# Design review of a minibinder against a Streptococcus transposase

The target is a transposase from Streptococcus, possibly a single domain of the full protein.

Target sequence: MNSPITSIPGIGSRLGAIILAEIKTIHNFKNPNQLQAFAGLDPAIYQSGQMDNTGHMVKRGSSYLRYALIQAAKLISMYSPHFKAYLRLKISQGKHYNVAVTLVAKKLIRIIYHLLKNNQTFDEAKLR

The site is largely helical and combines basic side chains with polar and hydrophobic patches. The binder is a helical miniprotein of 94 residues.

Starting binder sequence: SKKELIKKLEKLAKKKDPDAKAFFKAFVKLRKAIKKSGDADLLELKDEMYDAYDKLVKKFPDVQENHSIYLYIYVDEDDEELDEAKEKILKKLN

Predicted complex (target, then binder):
Amino acid sequence: MNSPITSIPGIGSRLGAIILAEIKTIHNFKNPNQLQAFAGLDPAIYQSGQMDNTGHMVKRGSSYLRYALIQAAKLISMYSPHFKAYLRLKISQGKHYNVAVTLVAKKLIRIIYHLLKNNQTFDEAKLR
Amino acid sequence: SKKELIKKLEKLAKKKDPDAKAFFKAFVKLRKAIKKSGDADLLELKDEMYDAYDKLVKKFPDVQENHSIYLYIYVDEDDEELDEAKEKILKKLN
């Protein structure tokens, strides 16, 4: 796997392949919000790009991407000092673990958007 | 870093460029809304800011290469440094 996203702690060849297969090309997404919505990580208000001309939402691809991102979020929270601290902060604020992990996944998909869009590798120092 | 992002934003606020003004209006609007409401009502404000940001980085490319990841991560969080930057930028917008 020769993708910049495998430089992210917690994203190896297996999770990376799932994420890339679901995204296909990053250029399908105008901005990070659209990718986040496609992954099912946002309220339905913004998911207009997932609706066809009948207003019906197409969800199949986003469920696989959502699952992969949740798994990656758990792993990066163990390996990245920034995301570990972020997860701990959200739990200390009273968030349930699953909610806190989803918040990590929301940050992670935005990073993935940036790295894929610009063909850059992950750099923990840039999160400081 | 987040401090470098804030410094770049403050320098861009001194410019009279229309695209920089559009971005800063959207940035300030989003930061004010974060203090008043939850994340669910912010999607249109984030889209507006991202659209203005895309135009801004096409004109000033070094902003994207050094700081775009921090914009994507922190722009919708409760963050004291971004709130301070908002206050400084707001004074310069008028």
């Amino acid at each position: 796997m020769n993708s910049p996203i495998t430089s992210i702690p917690g994203i190896g060849s297996r999770l990376g392949a799932i994420i890339l297969a679901e995204i296909k090309t990053i250029h399908n997404f105008k901005n990070p919000n659209q990718l986040q919505a496609f992954a099912g990580l946002d309220p339905a208000i913004y998911q207009s790009g997932q609706m066809d001309n009948t207003g019906h939402m197409v969800k199949r691809g986003s469920s696989y991407l959502r699952y992969a991102l949740i798994q990656a979020a758990k792993l990066i929270s163990m390996y990245s000092p920034h995301f570990k601290a972020y997860l701990r902060l959200k739990i200390s604020q009273g968030k349930h673990y699953n909610v806190a992990v989803t918040l990590v996944a929301k940050k992670l998909i935005r990073i993935i958007y940036h790295l894929l869009k610009n063909n850059q590798t992950f750099d923990e120092a840039k999160l400081r | 870093s987040k401090k470098e992002l804030i410094k770049k934003l403050e320098k861009l606020a001194k410019k009279k460029d229309p695209d920089a003004k559009a971005f800063f209006k959207a940035f300030v609007k989003l930061r004010k809304a974060i203090k008043k409401s939850g994340d669910a009502d912010l999607l249109e404000l984030k889209d507006e800011m991202y659209d203005a940001y895309d135009k801004l980085v096409k004109k000033f490319p070094d902003v994207q290469e050094n700081h775009s990841i921090y914009l994507y991560i922190y722009v919708d969080e409760d963050d004291e440094e971004l709130d301070e930057a908002k206050e400084k930028i707001l004074k310069k917008l008028n």

In the starting model, binder helix 3 lies against the target's Lys30 to Asn33. Helix 5 covers the target's Ile111, His114 and Leu127, and the acidic loop after it faces the target's Lys90, Lys107 and Arg110. All structures and binding outcomes here are predictions, with no measurements behind them. Each step is made on the running best and compared with it.

## Step 1: Asp47→Leu

Asp47→Leu gives a poorer predicted binder than the starting design and is dropped. On helix 3, Asp47 hydrogen-bonds to the target's Asn31 and Asn33, whereas the variant cannot be placed reliably. Leucine is similar in size but its side chain cannot accept hydrogen bonds, which probably makes it a bad partner for these amides.

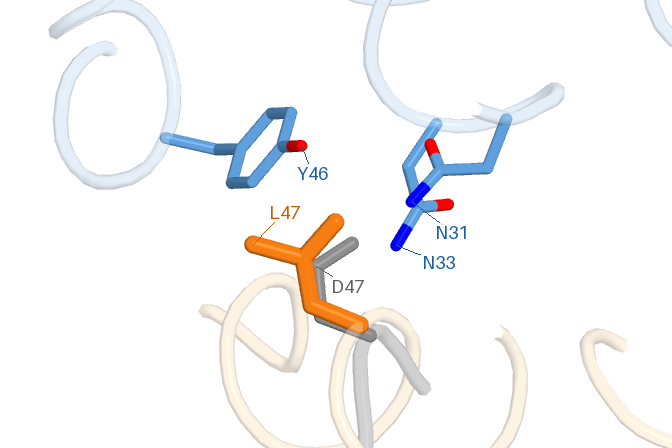
Asp47→Leu overlaid on the earlier pose, with the old side chain gray, the new one orange, and target Asn31, Asn33 and Tyr46 blue. Each close-up shows one of several predicted models, with close polar atoms joined by dashes; the description keeps to bonds found in a majority of the models.

## Step 2: Ala40→Gly + Glu65→Gln + Ile73→Ala

The calculation favors Ala40→Gly + Glu65→Gln + Ile73→Ala, which becomes the running best. On helix 5, Ala73 gives up isoleucine's packing against target Lys107 but keeps the backbone hydrogen bond to it and the contact with target Ile111. Binder Tyr74 now rests against that lysine and Ile69 reaches target Leu127, although Tyr70 and Tyr74 lose hydrogen bonds to the target's backbone.

A smaller residue may let the helix settle differently. Gly40 makes no lasting contact and Gln65 only grazes target His114, but their contributions cannot be separated from that of Ala73.

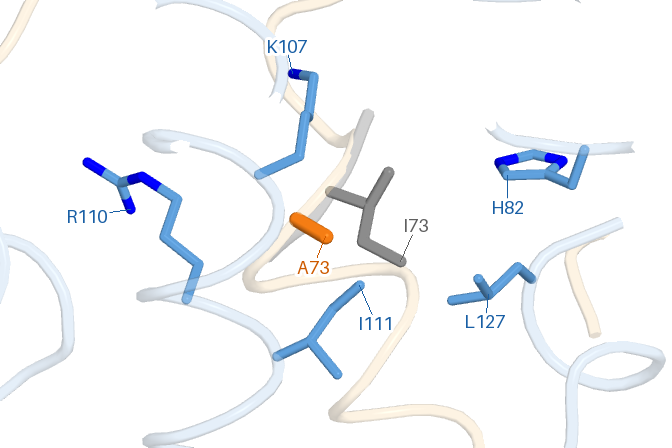
Ile73→Ala with target His82, Lys107, Arg110, Ile111 and Leu127.

## Step 3: Leu43→Lys + Asn66→Asp + Ser68→Gly

With Leu43→Lys + Asn66→Asp + Ser68→Gly, the design is predicted to bind more weakly, so none is kept. Leu43, on helix 3, lies against target Tyr46 and makes a backbone hydrogen bond to target Asn33, while lysine only brushes the surface. In the loop before helix 5, Asp66 loses asparagine's hydrogen bond and packing with target Lys126. Gly68 touches the target as lightly as serine does, but may loosen its helix.

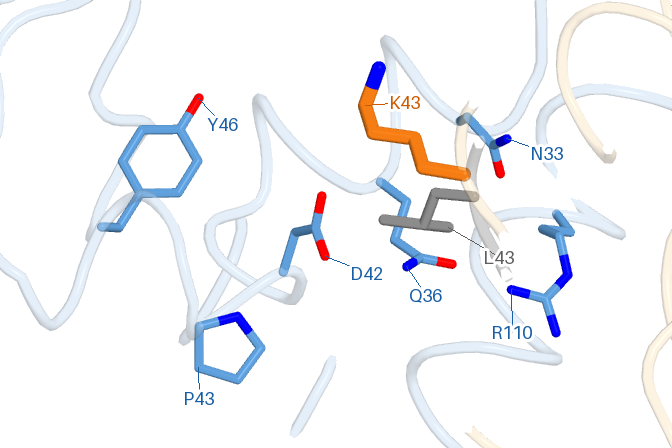
Leu43→Lys beside target Asn33, Asp42 and Tyr46.

## Step 4: Lys2→Asp + Asp47→Ala + Tyr74→Trp

Lys2→Asp + Asp47→Ala + Tyr74→Trp is predicted to be severely damaging and is discarded. No dependable complex emerges, so only the old contacts offer clues. Alanine removes the carboxylate that binds target Asn31 and Asn33, and tryptophan may not fit Tyr74's place among target His82, Tyr86, Lys107 and Leu127. Lys2 binds target Arg128 through the backbone, making its charge reversal harder to interpret.

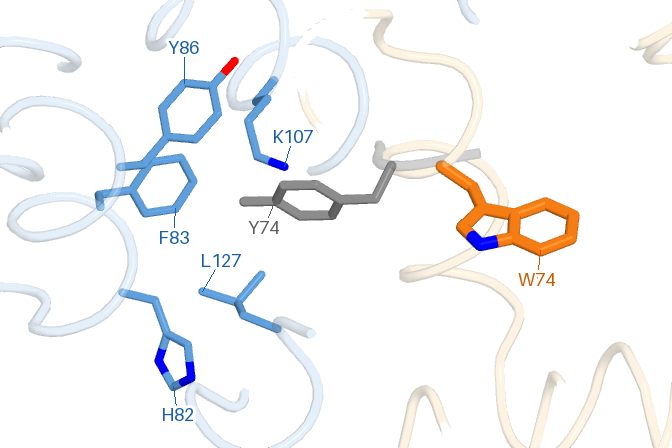
Tyr74→Trp among target His82, Phe83, Tyr86, Lys107 and Leu127.

## Step 5: Leu43→Gln

Leu43→Gln alone is disfavored by the calculation, and leucine stays. Losing its nonpolar contact with target Tyr46 is a possible cause, but the variant's placement is too uncertain to show what glutamine does.

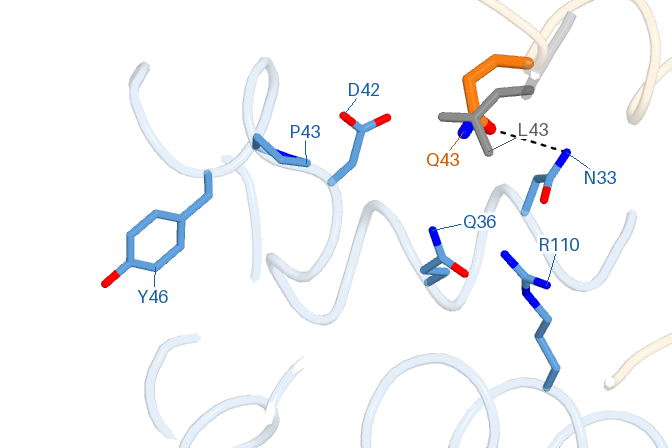
Leu43→Gln near target Asn33, Asp42 and Tyr46.

## Step 6: Leu43→Lys + Asp54→Ser + Gln64→Leu

Leu43→Lys + Asp54→Ser + Gln64→Leu yields a better predicted binder, and all three carry forward. Here Lys43 retains the backbone hydrogen bond to target Asn33, though not the packing on target Tyr46. Position 54 has no persistent contact before or after, and Leu64, on helix 4, gives up a hydrogen bond to target Asn118. Binder Lys46 gains contact with target Asn33, while Tyr50 loses contact with target Asn31.

These contacts do not explain the gain. Lys43 also appears in step 3, so the accompanying changes evidently matter.

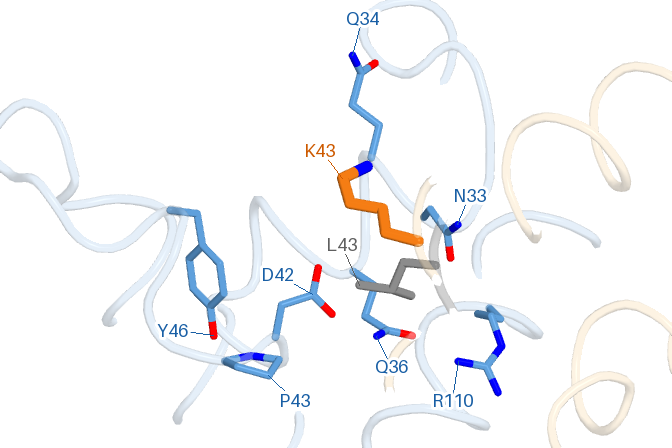
Leu43→Lys with target Asn33, Gln34, Asp42 and Tyr46.

## Step 7: Lys46→Tyr + Tyr53→Phe + Tyr70→Trp

The design with Lys46→Tyr + Tyr53→Phe + Tyr70→Trp is predicted to bind more tightly and becomes the running best. On helix 5, Trp70 keeps tyrosine's contact with target Leu127 and adds a hydrogen bond to its backbone. An indole offers both a broad face and an NH donor, which may suit this spot.

On helix 3, binder Tyr46 still meets target Asn33 without placing a positive charge near target Arg110, and Phe53 stays off the interface. Binder Tyr50 regains target Asn31, while Lys2, Lys43 and Tyr72 lose backbone hydrogen bonds. The result belongs to the set and need not mean that each change helps.

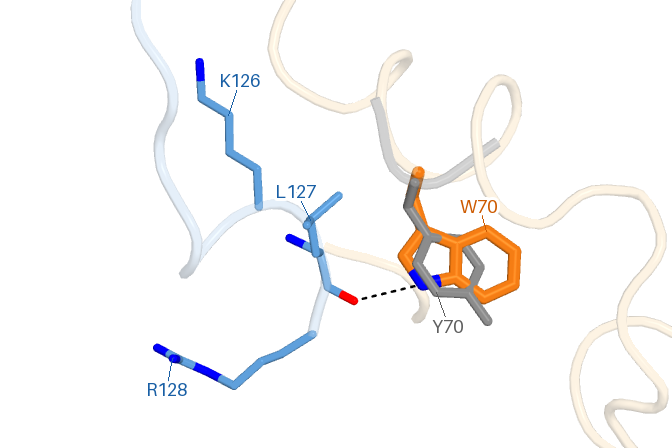
Tyr70→Trp beside target Lys126, Leu127 and Arg128.

## Step 8: Lys43→Arg + Tyr46→Val + Asn66→Leu

The calculation strongly disfavors Lys43→Arg + Tyr46→Val + Asn66→Leu, leaving the running best unchanged. Of the old residues, only binder Tyr46 has substantial contact, with target Asn33. Valine is shorter and less suited to a helix, but without a trustworthy model of the complex the cause remains open.

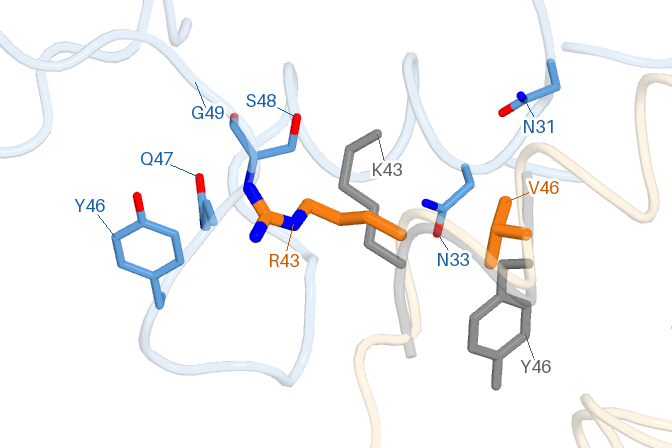
Tyr46→Val + Lys43→Arg overlaid on the earlier pose, near target Asn31, Asn33 and Tyr46.

## Step 9: Lys43→Thr + Ser68→Thr + Ala73→Tyr

Weaker binding is predicted for Lys43→Thr + Ser68→Thr + Ala73→Tyr, which is set aside. Tyr73 reaches well beyond alanine to target His82, Phe83 and Leu127, Thr68 settles against target His114, and Thr43 remains peripheral. However, Tyr73 hydrogen-bonds to target His82 while binder Tyr74 loses that bond, and Trp70 loses its bond to target Leu127. The added ring may win its contacts at its neighbors' expense.

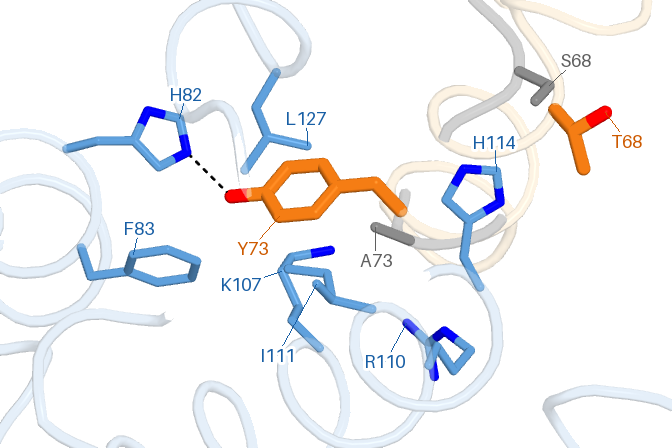
Ala73→Tyr + Ser68→Thr with target His82, Phe83, Ile111 and His114.

## Step 10: Asp47→Ser + Tyr50→Trp + Tyr74→Pro

Asp47→Ser + Tyr50→Trp + Tyr74→Pro makes a much poorer predicted binder and is not retained. Its binding mode is unresolved, and both main contact helices are altered. Serine shortens the partner of target Asn31 and Asn33, and tryptophan enlarges the ring lying over target Pro32. Proline removes the hydroxyl available to target His82 and may distort helix 5.

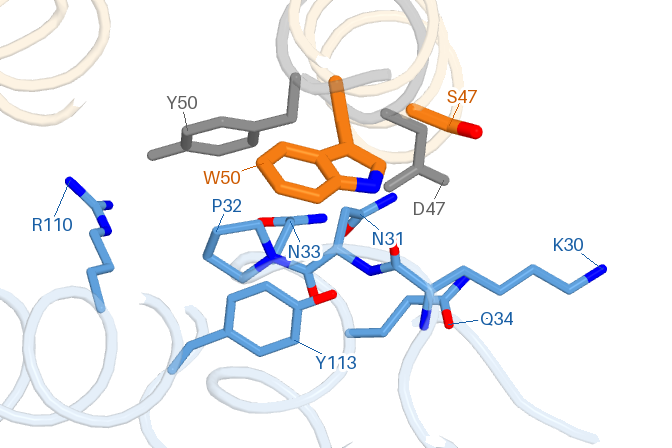
Tyr50→Trp + Asp47→Ser overlaid on the earlier pose, with target Asn31, Pro32 and Asn33.

## Step 11: Lys43→Ser + Ile69→Tyr + Glu77→Asp

Lys43→Ser + Ile69→Tyr + Glu77→Asp is strongly disfavored by the calculation and goes no further. Ser43, like lysine, hardly meets the target. Tyr69 spreads farther than isoleucine, reaching target Leu115, Phe122 and Asp123, but binder Trp70 and Tyr74 lose interactions with target Leu127.

In the acidic loop, Asp77 still bonds to target Tyr86 and Lys107, yet loses glutamate's packing and its salt bridge to target Lys90. Shorter reach at 77, extra bulk at 69, or both could be responsible.

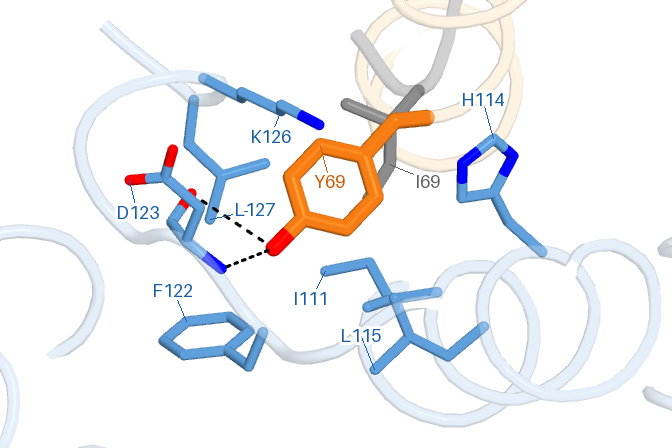
Ile69→Tyr among target His114, Leu115, Phe122, Asp123 and Leu127.

## Step 12: Asp39→Leu + Tyr46→Gln + Asn66→Glu

With Asp39→Leu + Tyr46→Gln + Asn66→Glu, binding is predicted to be far weaker, and the running best stands. In its loop, Leu39 loses aspartate's contact with target Pro43. Gln46 trades packing against target Asn33 for a hydrogen bond, and Glu66 remains at the fringe of target Lys126. Other contacts come and go, including a new salt bridge from binder Lys43 to target Asp42, and they do not account for so large a loss.

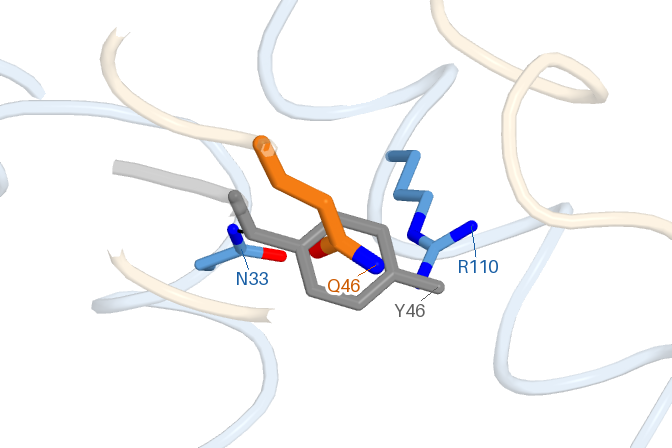
Tyr46→Gln beside target Asn33 and Arg110.

## Step 13: Tyr46→Lys + Phe53→Tyr + Ala73→Thr

Tyr46→Lys + Phe53→Tyr + Ala73→Thr is predicted to be tolerated, about level with the running best, which it does not replace. Lys46 keeps the contact with target Asn33 but brings positive charge near target Arg110, and Tyr53 stays clear of the target. Thr73 adds packing against target Lys107 and Leu127, while binder Lys43 and Tyr50 gain hydrogen bonds. The changes may each be neutral, or their effects may cancel.

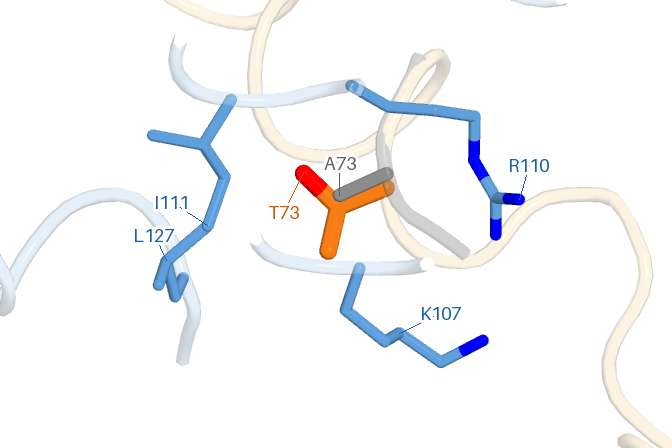
Ala73→Thr with target Lys107, Arg110, Ile111 and Leu127.

## Step 14: Asp47→Phe + Tyr50→Leu + Glu77→Asp

Asp47→Phe + Tyr50→Leu + Glu77→Asp is predicted to be highly damaging and is rejected. The binder finds no well-defined position. Phenylalanine cannot reproduce the hydrogen bonds to target Asn31 and Asn33, leucine removes the ring over target Pro32, and aspartate may again fall short of target Lys90. Any of these could contribute.

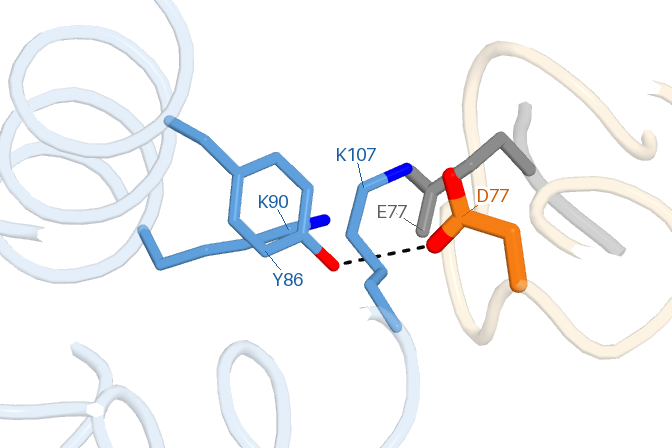
Glu77→Asp near target Tyr86, Lys90 and Lys107.

## Step 15: Asp47→Tyr + Tyr74→Arg + Glu77→Gln

A far poorer predicted binder results from Asp47→Tyr + Tyr74→Arg + Glu77→Gln, so these changes are dropped. The binder shifts on the target, with Tyr47 hydrogen-bonding to target Asp42 instead of the asparagines. Arg74 keeps a hydrogen bond to target His82 but loses the ring's packing against target Lys107 and Leu127. Neutral Gln77 forfeits the salt bridges to target Lys90 and Lys107. Together, the latter two changes probably make the binder a worse charge match for this basic patch.

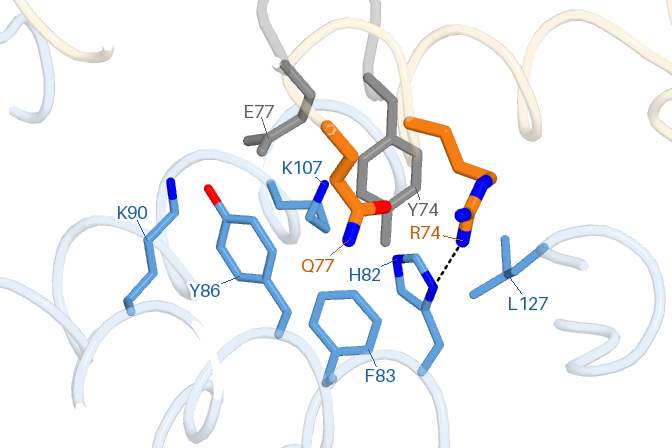
Tyr74→Arg + Glu77→Gln with target His82, Tyr86, Lys90 and Lys107.

## Step 16: Asp39→Gln + Tyr74→Arg + Asp76→Arg

The calculation heavily disfavors Asp39→Gln + Tyr74→Arg + Asp76→Arg, and none carries forward. In the running best, Asp39 touches target Pro43, Tyr74 lies against target Lys107, and Asp76 pairs with target Lys107 and Arg110. Arginines facing these basic residues are likely to be repelled, although there is no reliable structure to confirm it.

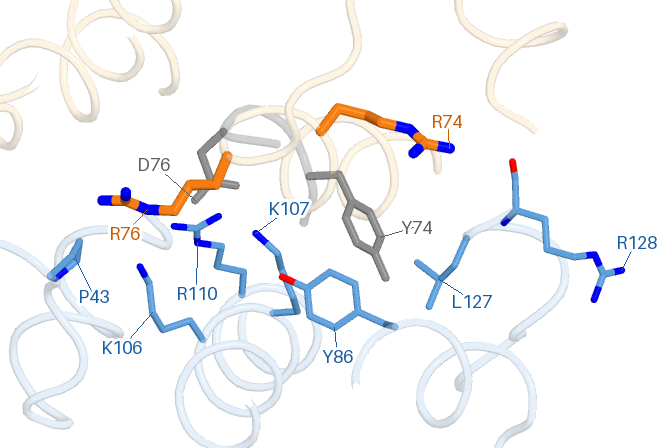
Asp76→Arg + Tyr74→Arg overlaid on the earlier pose, near target Lys106, Lys107, Arg110 and Leu127.

## Step 17: Lys2→Glu + Tyr72→Ile + Glu77→Gln

The Lys2→Glu + Tyr72→Ile + Glu77→Gln variant is predicted to bind much more weakly and is discarded. Its placement is uncertain. Isoleucine may fail to span target Pro32 and His114 as Tyr72 does from helix 5, and glutamine lacks the charge that pairs Glu77 with the target's lysines. Lys2, on helix 1, only skims target Arg128 and is a less obvious cause.

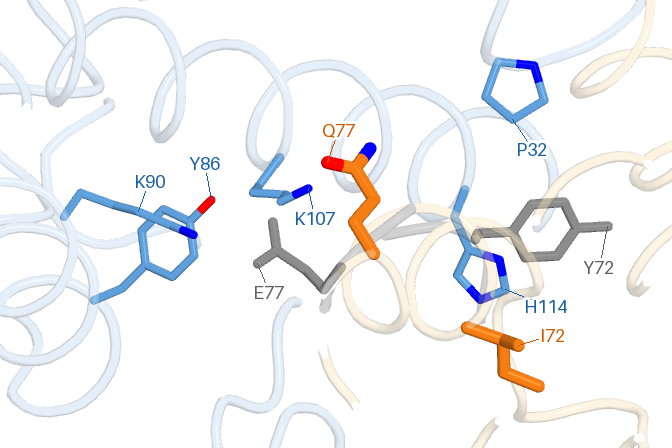
Glu77→Gln + Tyr72→Ile overlaid on the earlier pose, with target Pro32, Tyr86, Lys90, Lys107 and His114.

## Step 18: Lys2→Arg + Lys43→Glu + Asp76→Lys

Lys2→Arg + Lys43→Glu + Asp76→Lys is predicted to be very damaging and is not adopted. Lys76 replaces aspartate's salt bridges with a positive charge beside target Arg110, while Glu43 puts a negative charge beside target Asp42. Binder Trp70 and Ala73 also lose hydrogen bonds. These losses and repulsions plausibly outweigh the backbone bond that Arg2 gains with target Arg128.

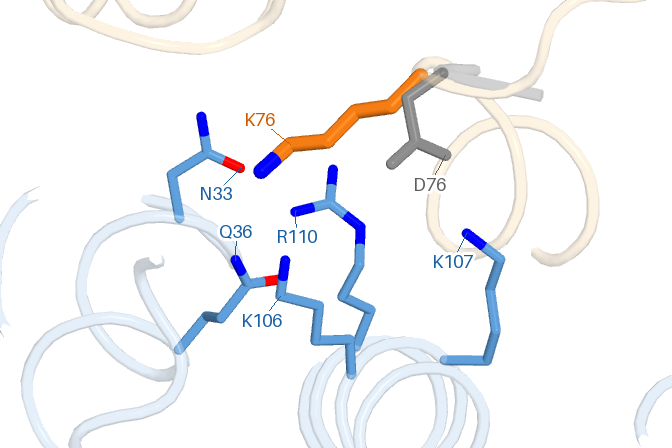
Asp76→Lys beside target Lys106, Lys107 and Arg110.

## Step 19: Tyr46→Lys

On its own, Tyr46→Lys is predicted to be advantageous and is kept. Lysine lies against target Asn33 as tyrosine does, despite the nearby charge of target Arg110. Binder Tyr50 gains packing and a hydrogen bond with that arginine, and Lys43 recovers its backbone bond to target Asn33. A flexible side chain may let helix 3 seat well enough to offset the repulsion.

This reversal suggests that the gain in step 7 comes from Phe53, Trp70 or both. It also suggests that Tyr53 and Thr73, taken together, cancel lysine's benefit in step 13.

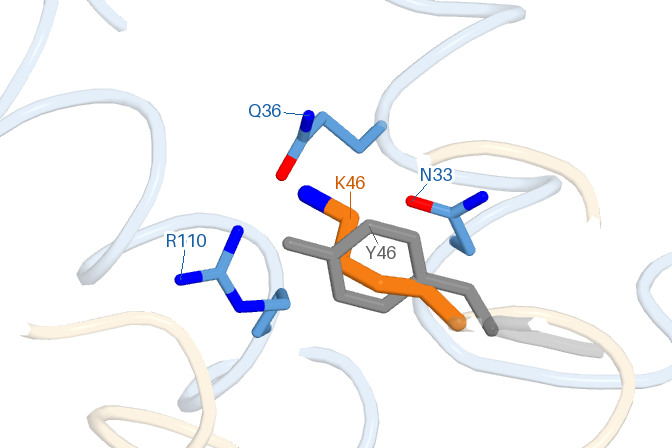
Tyr46→Lys with target Asn33, Gln36 and Arg110.

## The resulting design

The design from step 19 is the best overall, a far better predicted binder than the start, with a confidently modelled interface. It carries Ala40→Gly + Leu43→Lys + Tyr53→Phe + Asp54→Ser + Gln64→Leu + Glu65→Gln + Tyr70→Trp + Ile73→Ala.

Final binder sequence: SKKELIKKLEKLAKKKDPDAKAFFKAFVKLRKAIKKSGDGDLKELKDEMYDAFSKLVKKFPDVLQNHSIWLYAYVDEDDEELDEAKEKILKKLN

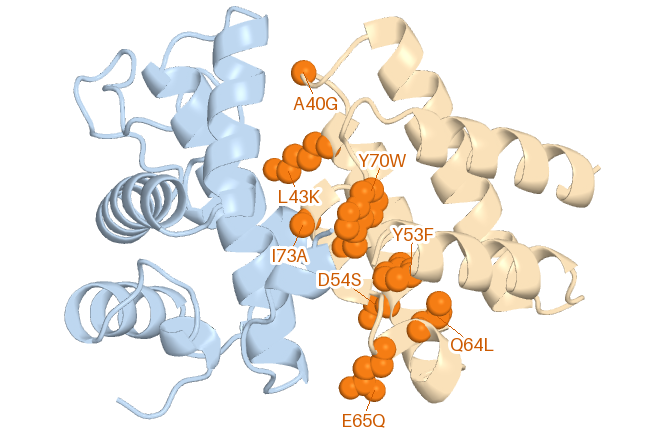
The final complex, with the target pale blue, the binder pale orange, and side chains that differ from the start as orange spheres.

## What the target wants from a binder

On helix 3, the predictions favor aspartate at 47 to hydrogen-bond with target Asn31 and Asn33, tyrosine at 50 over target Pro32, and lysine rather than tyrosine at 46. Single changes support the choices at 46 and 47, while most other preferences are inferred from combinations. Position 43 depends on context, with lysine pairing with target Asp42 in the final model.

On helix 5, they favor a closely fitted nonpolar and aromatic face. Ile69 and a small Ala73 meet target Ile111, Trp70 meets target Leu127, Tyr72 spans target Pro32 and His114, and Tyr74 hydrogen-bonds to target His82. In the following loop they favor acids, with Asp76 facing target Lys107 and Arg110 and the longer Glu77 reaching target Lys90.

The predictions disfavor designs that replace Asp47 or Tyr74, put a positive charge at 76, or shorten or neutralize Glu77. They also argue against large rings at 69 and 73, where designs with tyrosine gain local contacts but lose neighboring ones and are predicted to bind more weakly.